# Nanobody substitutions against an OmpR family regulator

The target is a DNA-binding response regulator of the OmpR family, from Paracoccaceae.

Target sequence: MWGSRSISPRSRRGSGLMCAGATAAGATEVGLGALRVDLAGRRVYGPGGEVRLTAREWAVLALLVAARGRVQSRAMLEDALYSFDEEIAGNAVEVYVSRLRGKLGADVIETRRGLGYLVR

Starting nanobody, numbered sequentially along the chain: DVQLVESGGGLVQAGGSLGLSCAASGTIYKHNAMGWYRQAPGKQREMVATSATDGTTYYADSAKGRFTISRDNAKNTVYLQMNSLKPEDTAVYYCNYAYVDEDDEPVQYWGQGTQVTVSS

Predicted structure:
């Protein structure tokens, strides 16, 4: 219901705005089941608090969350990992997906056979 | 360290089948991926198929429908069943074992390679 009352209860502050602040609660978090993902802050929170990810684990998750609902090919995930080092193990994508599932829950990342991975 | 022992290569007529196996020994990591790559003369090494400990599998387009990867986690062994072989499948096939170390660095080990030759 948040934006639905923007005209009356926000009576004056609307000018400071941008846009931005009024429509987003500080920083926009993406909900994935029981997880809350803060893309701007590069942090993930589960029921027990922050879940610490390595830089490469974050890179994989962030790509999937930014494209939420759309399948990301294995090659796209490889490209995200290559931004850290141009020579990585060829099977690294599957290892990082396995690690993320271990940290965040088995159902957070879906495999679409033959196509790649997604989060909803 | 991880050591890989491959077997199963050889010469086969087009349309035939071969099975490859690769057993890993040494330090086995909880989140790993094992798979097969191949390199034909004059070409870059390419992934054929991979299987992660979480059960996820991936096949390159050239392998889909003809090749099946499976693994036995109790034996730390991965298998590649290759059916409907074509002359273009001729290559050295390499087993690969990948994991991520404590410093967030992807690490991989390679087998010595086994020749697969498909005659027309």
């Amino acid at each position: 219901m948040w934006g639905s009352r923007s005209i009356s209860p926000r009576s004056r502050r609307g000018s400071g705005l941008m846009c931005a602040g009024a429509t987003a609660a500080g920083a926009t978090e993406v909900g994935l089941g029981a997880l809350r993902v803060d893309l701007a802050g590069r942090r993930v929170y589960g029921p027990g608090g922050e879940v610490r990810l390595t830089a490469r684990e974050w890179a994989v998750l962030a790509l999937l969350v930014a494209a939420r609902g759309r399948v990301q090919s294995r090659a796209m995930l490889e490209d995200a990992l290559y931004s850290f080092d141009e020579e990585i193990a060829g099977n690294a994508v599957e290892v990082y997906v396995s690690r993320l599932r271990g940290k965040l829950g088995a159902d957070v990342i879906e495999t679409r056979r033959g196509l790649g991975y997604l989060v909803r | 360290d991880v050591q890989l022992v491959e077997s199963g290569g050889g010469l086969v007529q087009a349309g035939g089948s071969l099975g490859l196996s690769c057993a890993a020994s040494g330090t086995i990591y909880k989140h790993n991926a094992m798979g097969w790559y191949r390199q034909a003369p004059g070409k870059q090494r390419e992934m054929v198929a991979t299987s992660a400990t979480d059960g996820t599998t991936y096949y390159a387009d050239s392998a889909k429908g003809r090749f099946t990867i499976s693994r036995d986690n109790a034996k730390n062994t991965v298998y590649l069943q290759m059916n409907s072989l074509k002359p273009e499948d001729t290559a050295v096939y390499y087993c690969n074992y990948a994991y991520v170390d404590e410093d967030d660095e992807p690490v991989q080990y390679w087998g010595q390679g086994t020749q697969v030759t498909v005659s027309s």

Every structure and outcome here is a computed prediction, with nothing measured in an experiment.

## 1. Position 104

Problem: What does glutamine in place of the binder's Asp104, in CDR3, do?

Solution: It is predicted to impair binding greatly. Aspartate hydrogen-bonds to the target's Thr54 and Tyr96 and to the backbone of Ala55 and Arg56, whereas glutamine leaves no reliable pose. A short, negative side chain probably suits this spot at the start of a target helix.

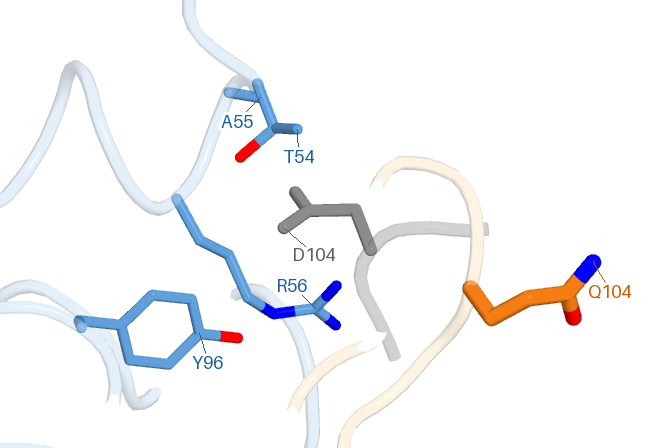
Glutamine (orange) in place of Asp104 (gray), with target Thr54, Ala55, Arg56 and Tyr96 (blue). The close-ups each come from a single predicted structure, whose polar contacts are dashed; the text follows the consensus of the predictions, so the two can differ.

## 2. Position 108

Problem: How does glutamate in place of Gln108, in the binder's CDR3, fare?

Solution: Predicted binding is impaired. Glutamate keeps the packing on target Ala89 and adds a hydrogen bond to the Gly90 backbone. Elsewhere, polar contacts form while binder Ala98 leaves target Asn91. These changes do not clearly explain the setback.

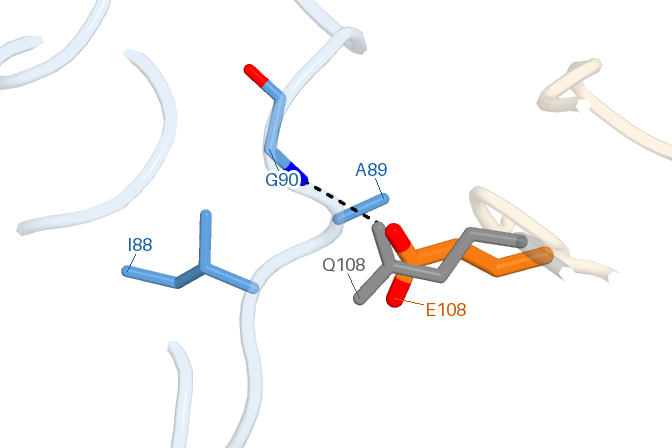
Glutamate in place of Gln108, with target Ile88, Ala89 and Gly90.

## 3. Position 98

Problem: What follows from leucine in place of the binder's Ala98, in CDR3?

Solution: Leucine is predicted to improve binding, and this candidate becomes the baseline. Alanine touches only target Asn91, while leucine also reaches Ala89, Ala92 and Val95. Covering this largely nonpolar patch appears to outweigh a lost hydrogen bond between binder Tyr37 and target Asn91.

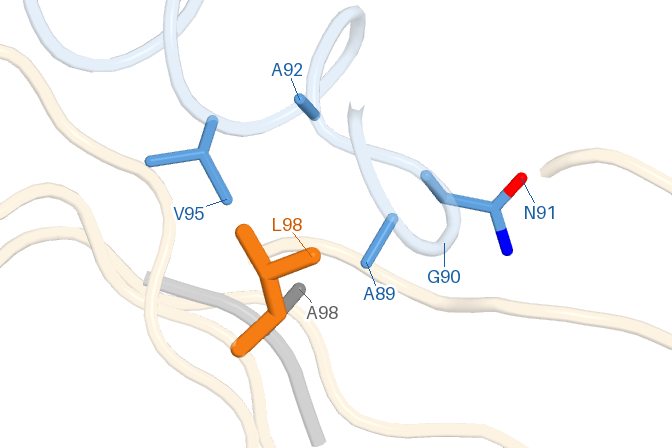
Leucine in place of Ala98, with target Ala89, Asn91, Ala92 and Val95.

## 4. Position 104

Problem: What about arginine in place of the binder's Asp104?

Solution: The prediction is a severe impairment of binding. Aspartate's hydrogen bonds to target Thr54, Arg56 and Tyr96 give way to an uncertain pose. Like glutamine, arginine is longer and lacks the negative charge, and it may also repel target Arg56.

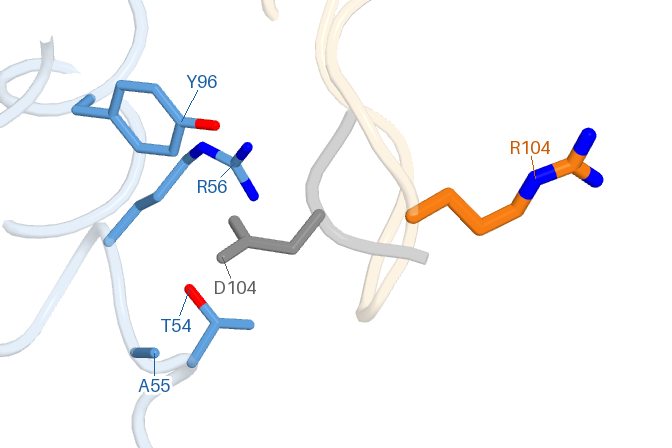
Arginine in place of Asp104, with target Thr54, Ala55, Arg56 and Tyr96.

## 5. Positions 31, 33, 54 and 100

Problem: How does the binder fare with glycine in place of both His31 and Ala33 (CDR1), histidine in place of Asp54 (CDR2) and leucine in place of Val100 (CDR3)?

Solution: Binding is predicted to suffer heavily, and no convincing complex emerges. In the baseline, His31 hydrogen-bonds to target Ser98, Asp54 forms a salt bridge with target Arg101, and Val100 rests on target Val95, Tyr96 and Arg99. Disturbing any of these could be responsible.

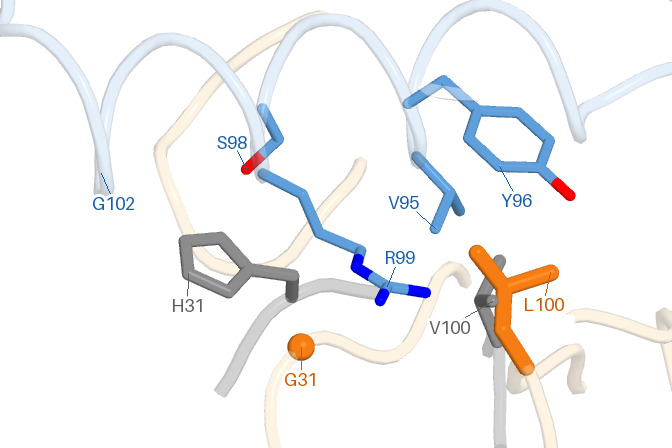
Leucine in place of Val100 and glycine in place of His31, with target Val95, Tyr96, Ser98 and Arg99.

## 6. Position 53

Problem: Does alanine in place of Thr53, in the binder's CDR2, matter?

Solution: Predicted binding is essentially unchanged, so the baseline stays. Threonine only grazes target Ser98 and alanine makes no lasting contact, suggesting there is little to lose.

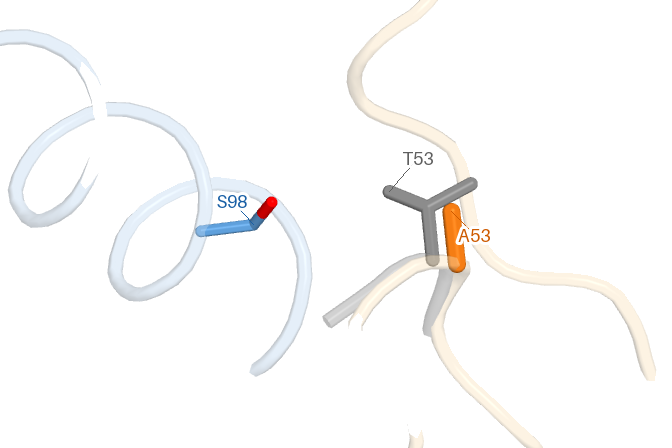
Alanine in place of Thr53, with target Ser98.

## 7. Position 106

Problem: What happens with serine in place of the binder's Pro106, in CDR3?

Solution: Binding is expected to hold level, and proline stays. Its packing on target Ala92 disappears, as does the salt bridge from binder Glu105 to target Arg56. Binder Glu102 now pairs with target Arg99 and Lys103, which may compensate.

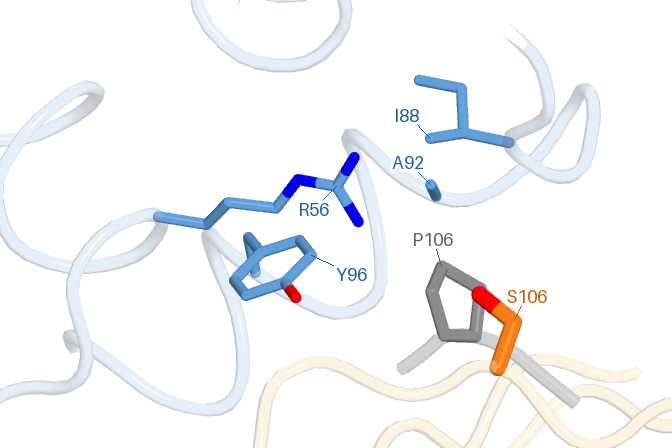
Serine in place of Pro106, with target Arg56, Ile88, Ala92 and Tyr96.

## 8. Positions 33, 98, 106 and 108

Problem: What comes of a binder with valine in place of Ala33, tryptophan in place of both Leu98 and Pro106, and serine in place of Gln108?

Solution: The combination is predicted to impair binding sharply, leaving its placement unresolved. Leu98 and Pro106 both lie against target Ala92, so paired tryptophans may crowd that surface, though neither is tested alone.

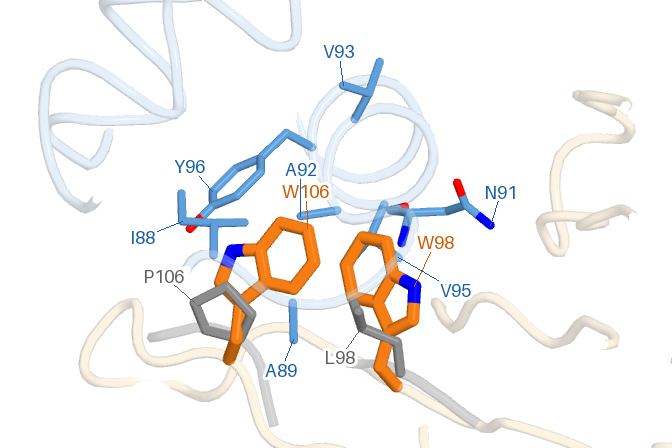
Tryptophan in place of Pro106 and Leu98, laid onto the earlier pose, with target Ile88, Asn91, Ala92 and Val95.

## 9. Positions 33, 53, 58 and 101

Problem: How does the binder respond to asparagine in place of both Ala33 and Asp101 (CDR3), alanine in place of Thr53, and arginine in place of Tyr58 (CDR2)?

Solution: Predicted binding improves, and all four substitutions enter the baseline. Where Ala33 hardly reaches the target, Asn33 hydrogen-bonds to its Glu94 and Asn91 backbone. Arg58 keeps tyrosine's packing on target Arg74, despite their like charges, and adds a hydrogen bond to target Asn91. Binder Ala53 and Asn101 make no steady contact. The new hydrogen bonds plausibly help, but no single substitution can claim the gain.

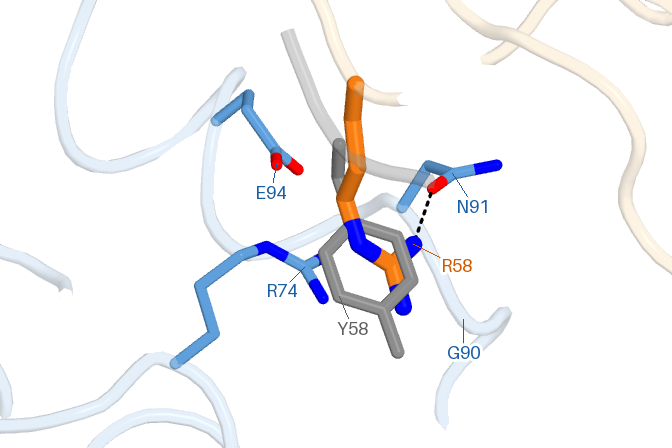
Arginine in place of Tyr58, with target Arg74, Asn91 and Glu94.

## 10. Position 105

Problem: What is the effect of arginine in place of Glu105, in the binder's CDR3?

Solution: Predicted binding hardly moves, and glutamate stays. Either residue merely brushes target Arg56 and Tyr96, which may be why reversing the charge matters so little.

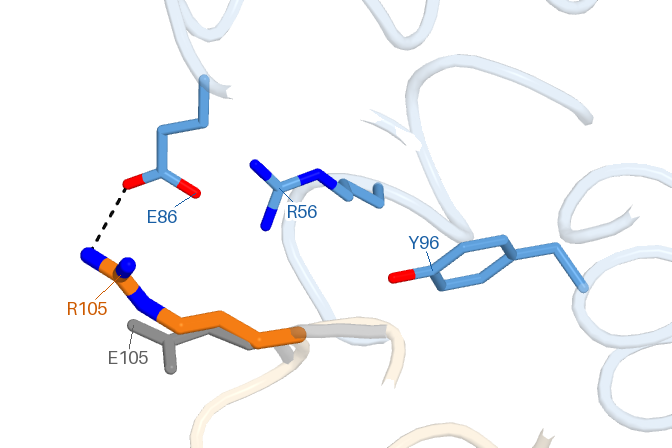
Arginine in place of Glu105, with target Arg56, Glu86 and Tyr96.

## 11. Positions 33, 50, 99 and 104

Problem: What if the binder carries aspartate in place of Asn33, leucine in place of Thr50 (CDR2), serine in place of Tyr99 (CDR3) and tyrosine in place of Asp104?

Solution: A large impairment of binding is predicted, with no trustworthy pose. Thr50 and Tyr99 have only marginal contacts to lose. Removing Asp104 is a likelier cause, given the earlier single substitutions, and Asp33 could also repel target Glu94.

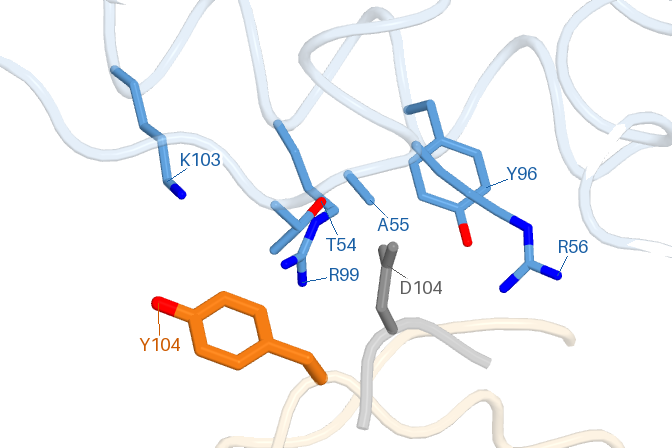
Tyrosine in place of Asp104, laid onto the earlier pose, with target Thr54, Arg56 and Tyr96.

## 12. Positions 98, 99, 100 and 104

Problem: How does the binder's CDR3 take aspartate in place of Leu98, phenylalanine in place of Tyr99, methionine in place of Val100 and glutamate in place of Asp104?

Solution: This set is expected to impair binding severely, and it finds no clear position on the target. Aspartate puts a charge where leucine covers target Ala92 and Val95. Glutamate keeps Asp104's charge but may be too long for its hydrogen bonds. The effects cannot be separated.

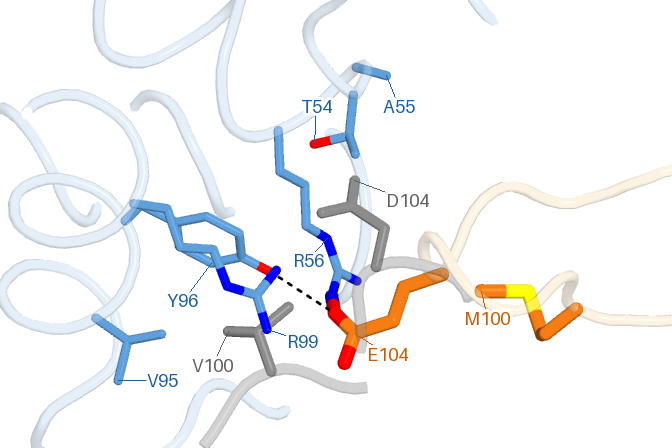
Glutamate in place of Asp104 and methionine in place of Val100, with target Thr54, Arg56, Tyr96 and Arg99.

## 13. Positions 33, 58, 101 and 102

Problem: What results from leucine in place of Asn33, lysine in place of Arg58, and aspartate in place of both Asn101 and Glu102 in the binder?

Solution: Modelled binding is greatly impaired. Leu33 still touches target Asn91 but loses asparagine's hydrogen bonds to it and to Glu94. Lys58 stays beside target Arg74 without arginine's bond to Asn91, and binder Asp104 lets go of target Tyr96. The new aspartates contribute little contact, so the lost hydrogen bonds are a plausible cause.

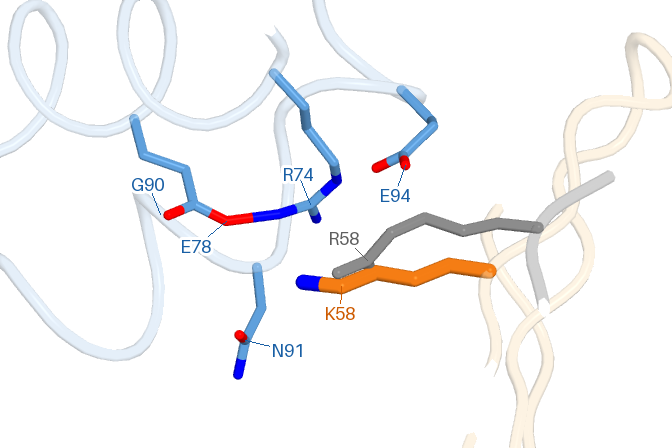
Lysine in place of Arg58, with target Arg74, Asn91 and Glu94.

## 14. Positions 31, 32, 100 and 104

Problem: How does a binder fare with asparagine in place of His31, isoleucine in place of Asn32 (CDR1), and glutamine in place of both Val100 and Asp104?

Solution: Predicted binding falls steeply, and the pose is uncertain. Gln104 is already damaging by itself in the starting design, so this says little about changing His31 at target Ser98 or Val100 at target Val95.

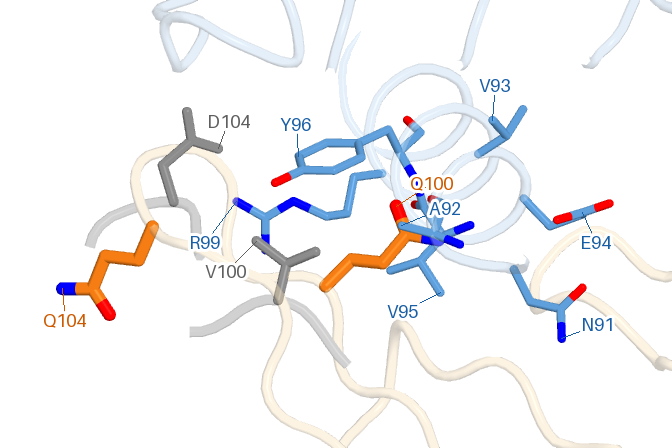
Glutamine in place of Asp104 and Val100, laid onto the earlier pose, with target Val95, Tyr96 and Arg99.

## 15. Position 102

Problem: What does aspartate in place of the binder's Glu102, in CDR3, do alone?

Solution: It leaves predicted binding about the same and is not kept. Neither side chain holds on to the target, suggesting that candidate 13's loss comes from its other substitutions.

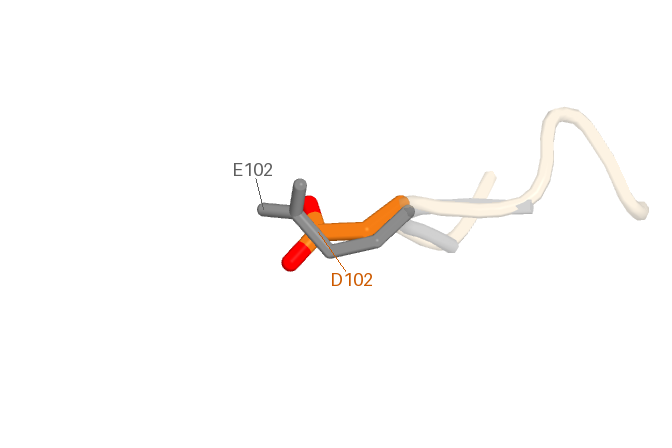
Aspartate in place of Glu102, with no target residue near enough to draw.

## 16. Positions 52, 56, 99 and 105

Problem: What happens to the binder with leucine in place of Ala52 and glycine in place of Thr56 (both CDR2), valine in place of Tyr99 and arginine in place of Glu105?

Solution: Together they are predicted to improve binding, giving a new baseline. Leu52 packs on target Glu94 as alanine did, Gly56 gives up threonine's contact there, and Val99 and Arg105 make little or no contact. Binder Ala53 now meets target Val95 and hydrogen-bonds through its backbone to Ser98, while binder Asp54 trades its salt bridge with target Arg101 for packing on Glu94. Binder Asn33 loses its bond to target Glu94. A resettled CDR2 may explain the gain, especially as Arg105 alone is neutral.

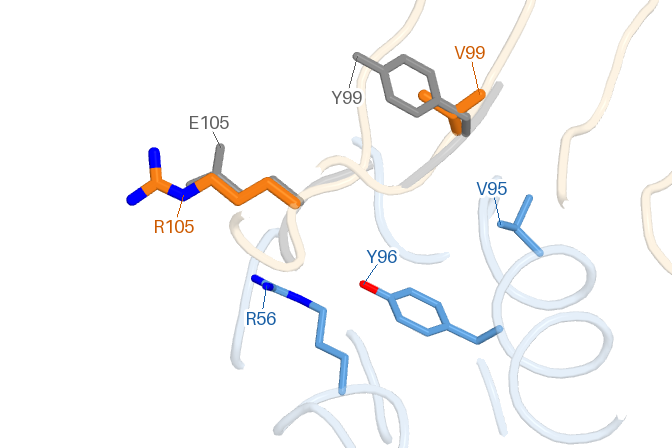
Arginine in place of Glu105 and valine in place of Tyr99, with target Arg56, Val95 and Tyr96.

## 17. Positions 31, 98, 100 and 104

Problem: What about threonine in place of both His31 and Asp104, tyrosine in place of Leu98 and tryptophan in place of Val100 in the binder?

Solution: The predicted impairment of binding is large, and no dependable complex forms. Threonine cannot reproduce Asp104's salt bridge with target Arg56, and the aromatic rings may be too bulky against target Ala92 and Val95. Blame cannot be assigned individually.

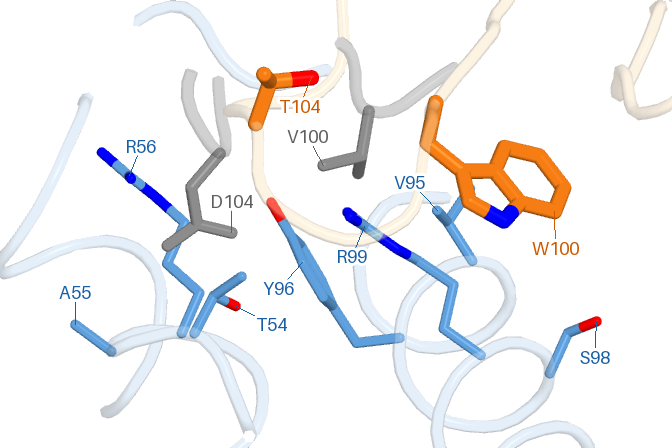
Threonine in place of Asp104 and tryptophan in place of Val100, with target Thr54, Arg56, Val95 and Tyr96.

## 18. Positions 58, 98, 100 and 106

Problem: How does the binder do with aspartate in place of both Arg58 and Leu98, glutamate in place of Val100 and isoleucine in place of Pro106?

Solution: These substitutions are predicted to impair binding badly, leaving the docking in doubt. Asp58 might complement target Arg74, but acids replace the nonpolar side chains covering target Ile88, Ala92, Val95 and Tyr96. Burying those charges is probably costly.

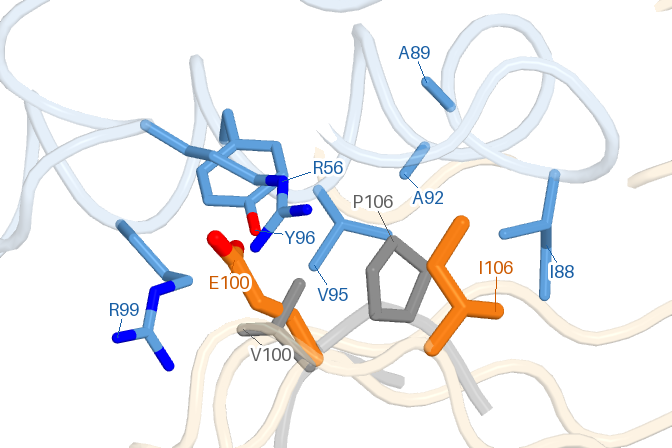
Isoleucine in place of Pro106 and glutamate in place of Val100, laid onto the earlier pose, with target Ile88, Ala92, Val95 and Tyr96.

## 19. Positions 53, 56, 99 and 102

Problem: What follows from threonine in place of Ala53, serine in place of Gly56, phenylalanine in place of Val99 and aspartate in place of Glu102 in the binder?

Solution: Binding is predicted to be much impaired. Thr53 touches target Ser98 but lacks alanine's backbone hydrogen bond to it and packing on Val95. Binder Asp54 loses target Glu94 and Tyr117, and the other new residues make no persistent contact. Although position 53 accepts either residue in candidate 6, the resettled CDR2 may need small residues at 53 and 56.

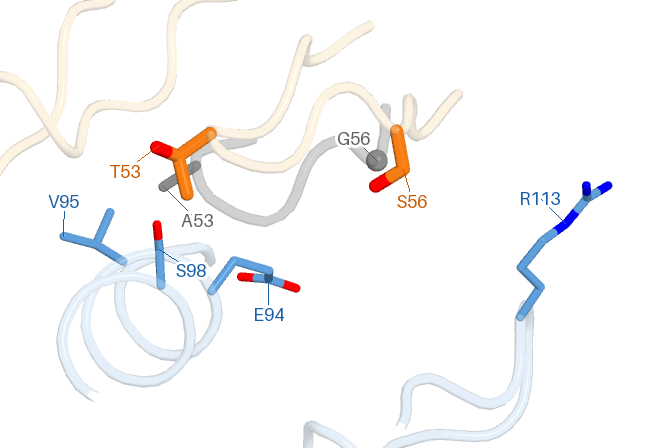
Threonine in place of Ala53 and serine in place of Gly56, with target Glu94, Val95, Ser98 and Arg113.

## What the predictions favor

The best design is candidate 16, which also carries the substitutions of candidates 3 and 9. Its predicted binding is far better than the starting nanobody's, and its interface is modelled with confidence.

Final sequence: DVQLVESGGGLVQAGGSLGLSCAASGTIYKHNNMGWYRQAPGKQREMVATSLADGGTRYADSAKGRFTISRDNAKNTVYLQMNSLKPEDTAVYYCNYLVVNEDDRPVQYWGQGTQVTVSS

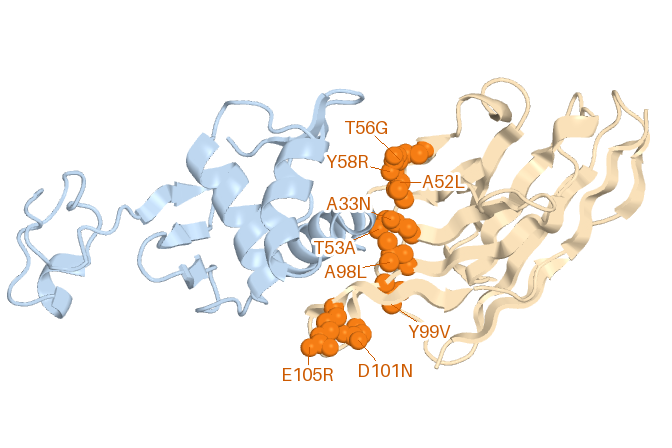
The final complex, with the target pale blue, the binder pale orange and side chains that differ from the start as orange spheres.

The predictions favor aspartate at binder position 104, hydrogen-bonded to target Thr54, Ala55, Arg56 and Tyr96. Every candidate replacing it fares much worse. They also favor moderately sized nonpolar side chains on the neighboring target surface: binder Leu98 against Ile88, Asn91 and Ala92, and binder Val100 against Val95, Tyr96 and Arg99. Acids and large aromatics at these binder positions appear only in combinations that fare poorly and look best avoided.

With support only from grouped substitutions, the predictions favor hydrogen-bonding residues in CDR1, with His31 at target Ser98 and Asn33 at the target's Asn91 backbone. In CDR2 they favor Leu52 and Asp54 against target Glu94, small residues at 53 and 56, and Arg58, despite its closeness to target Arg74. Binder positions 102, 105 and 106 tolerate the single substitutions tried.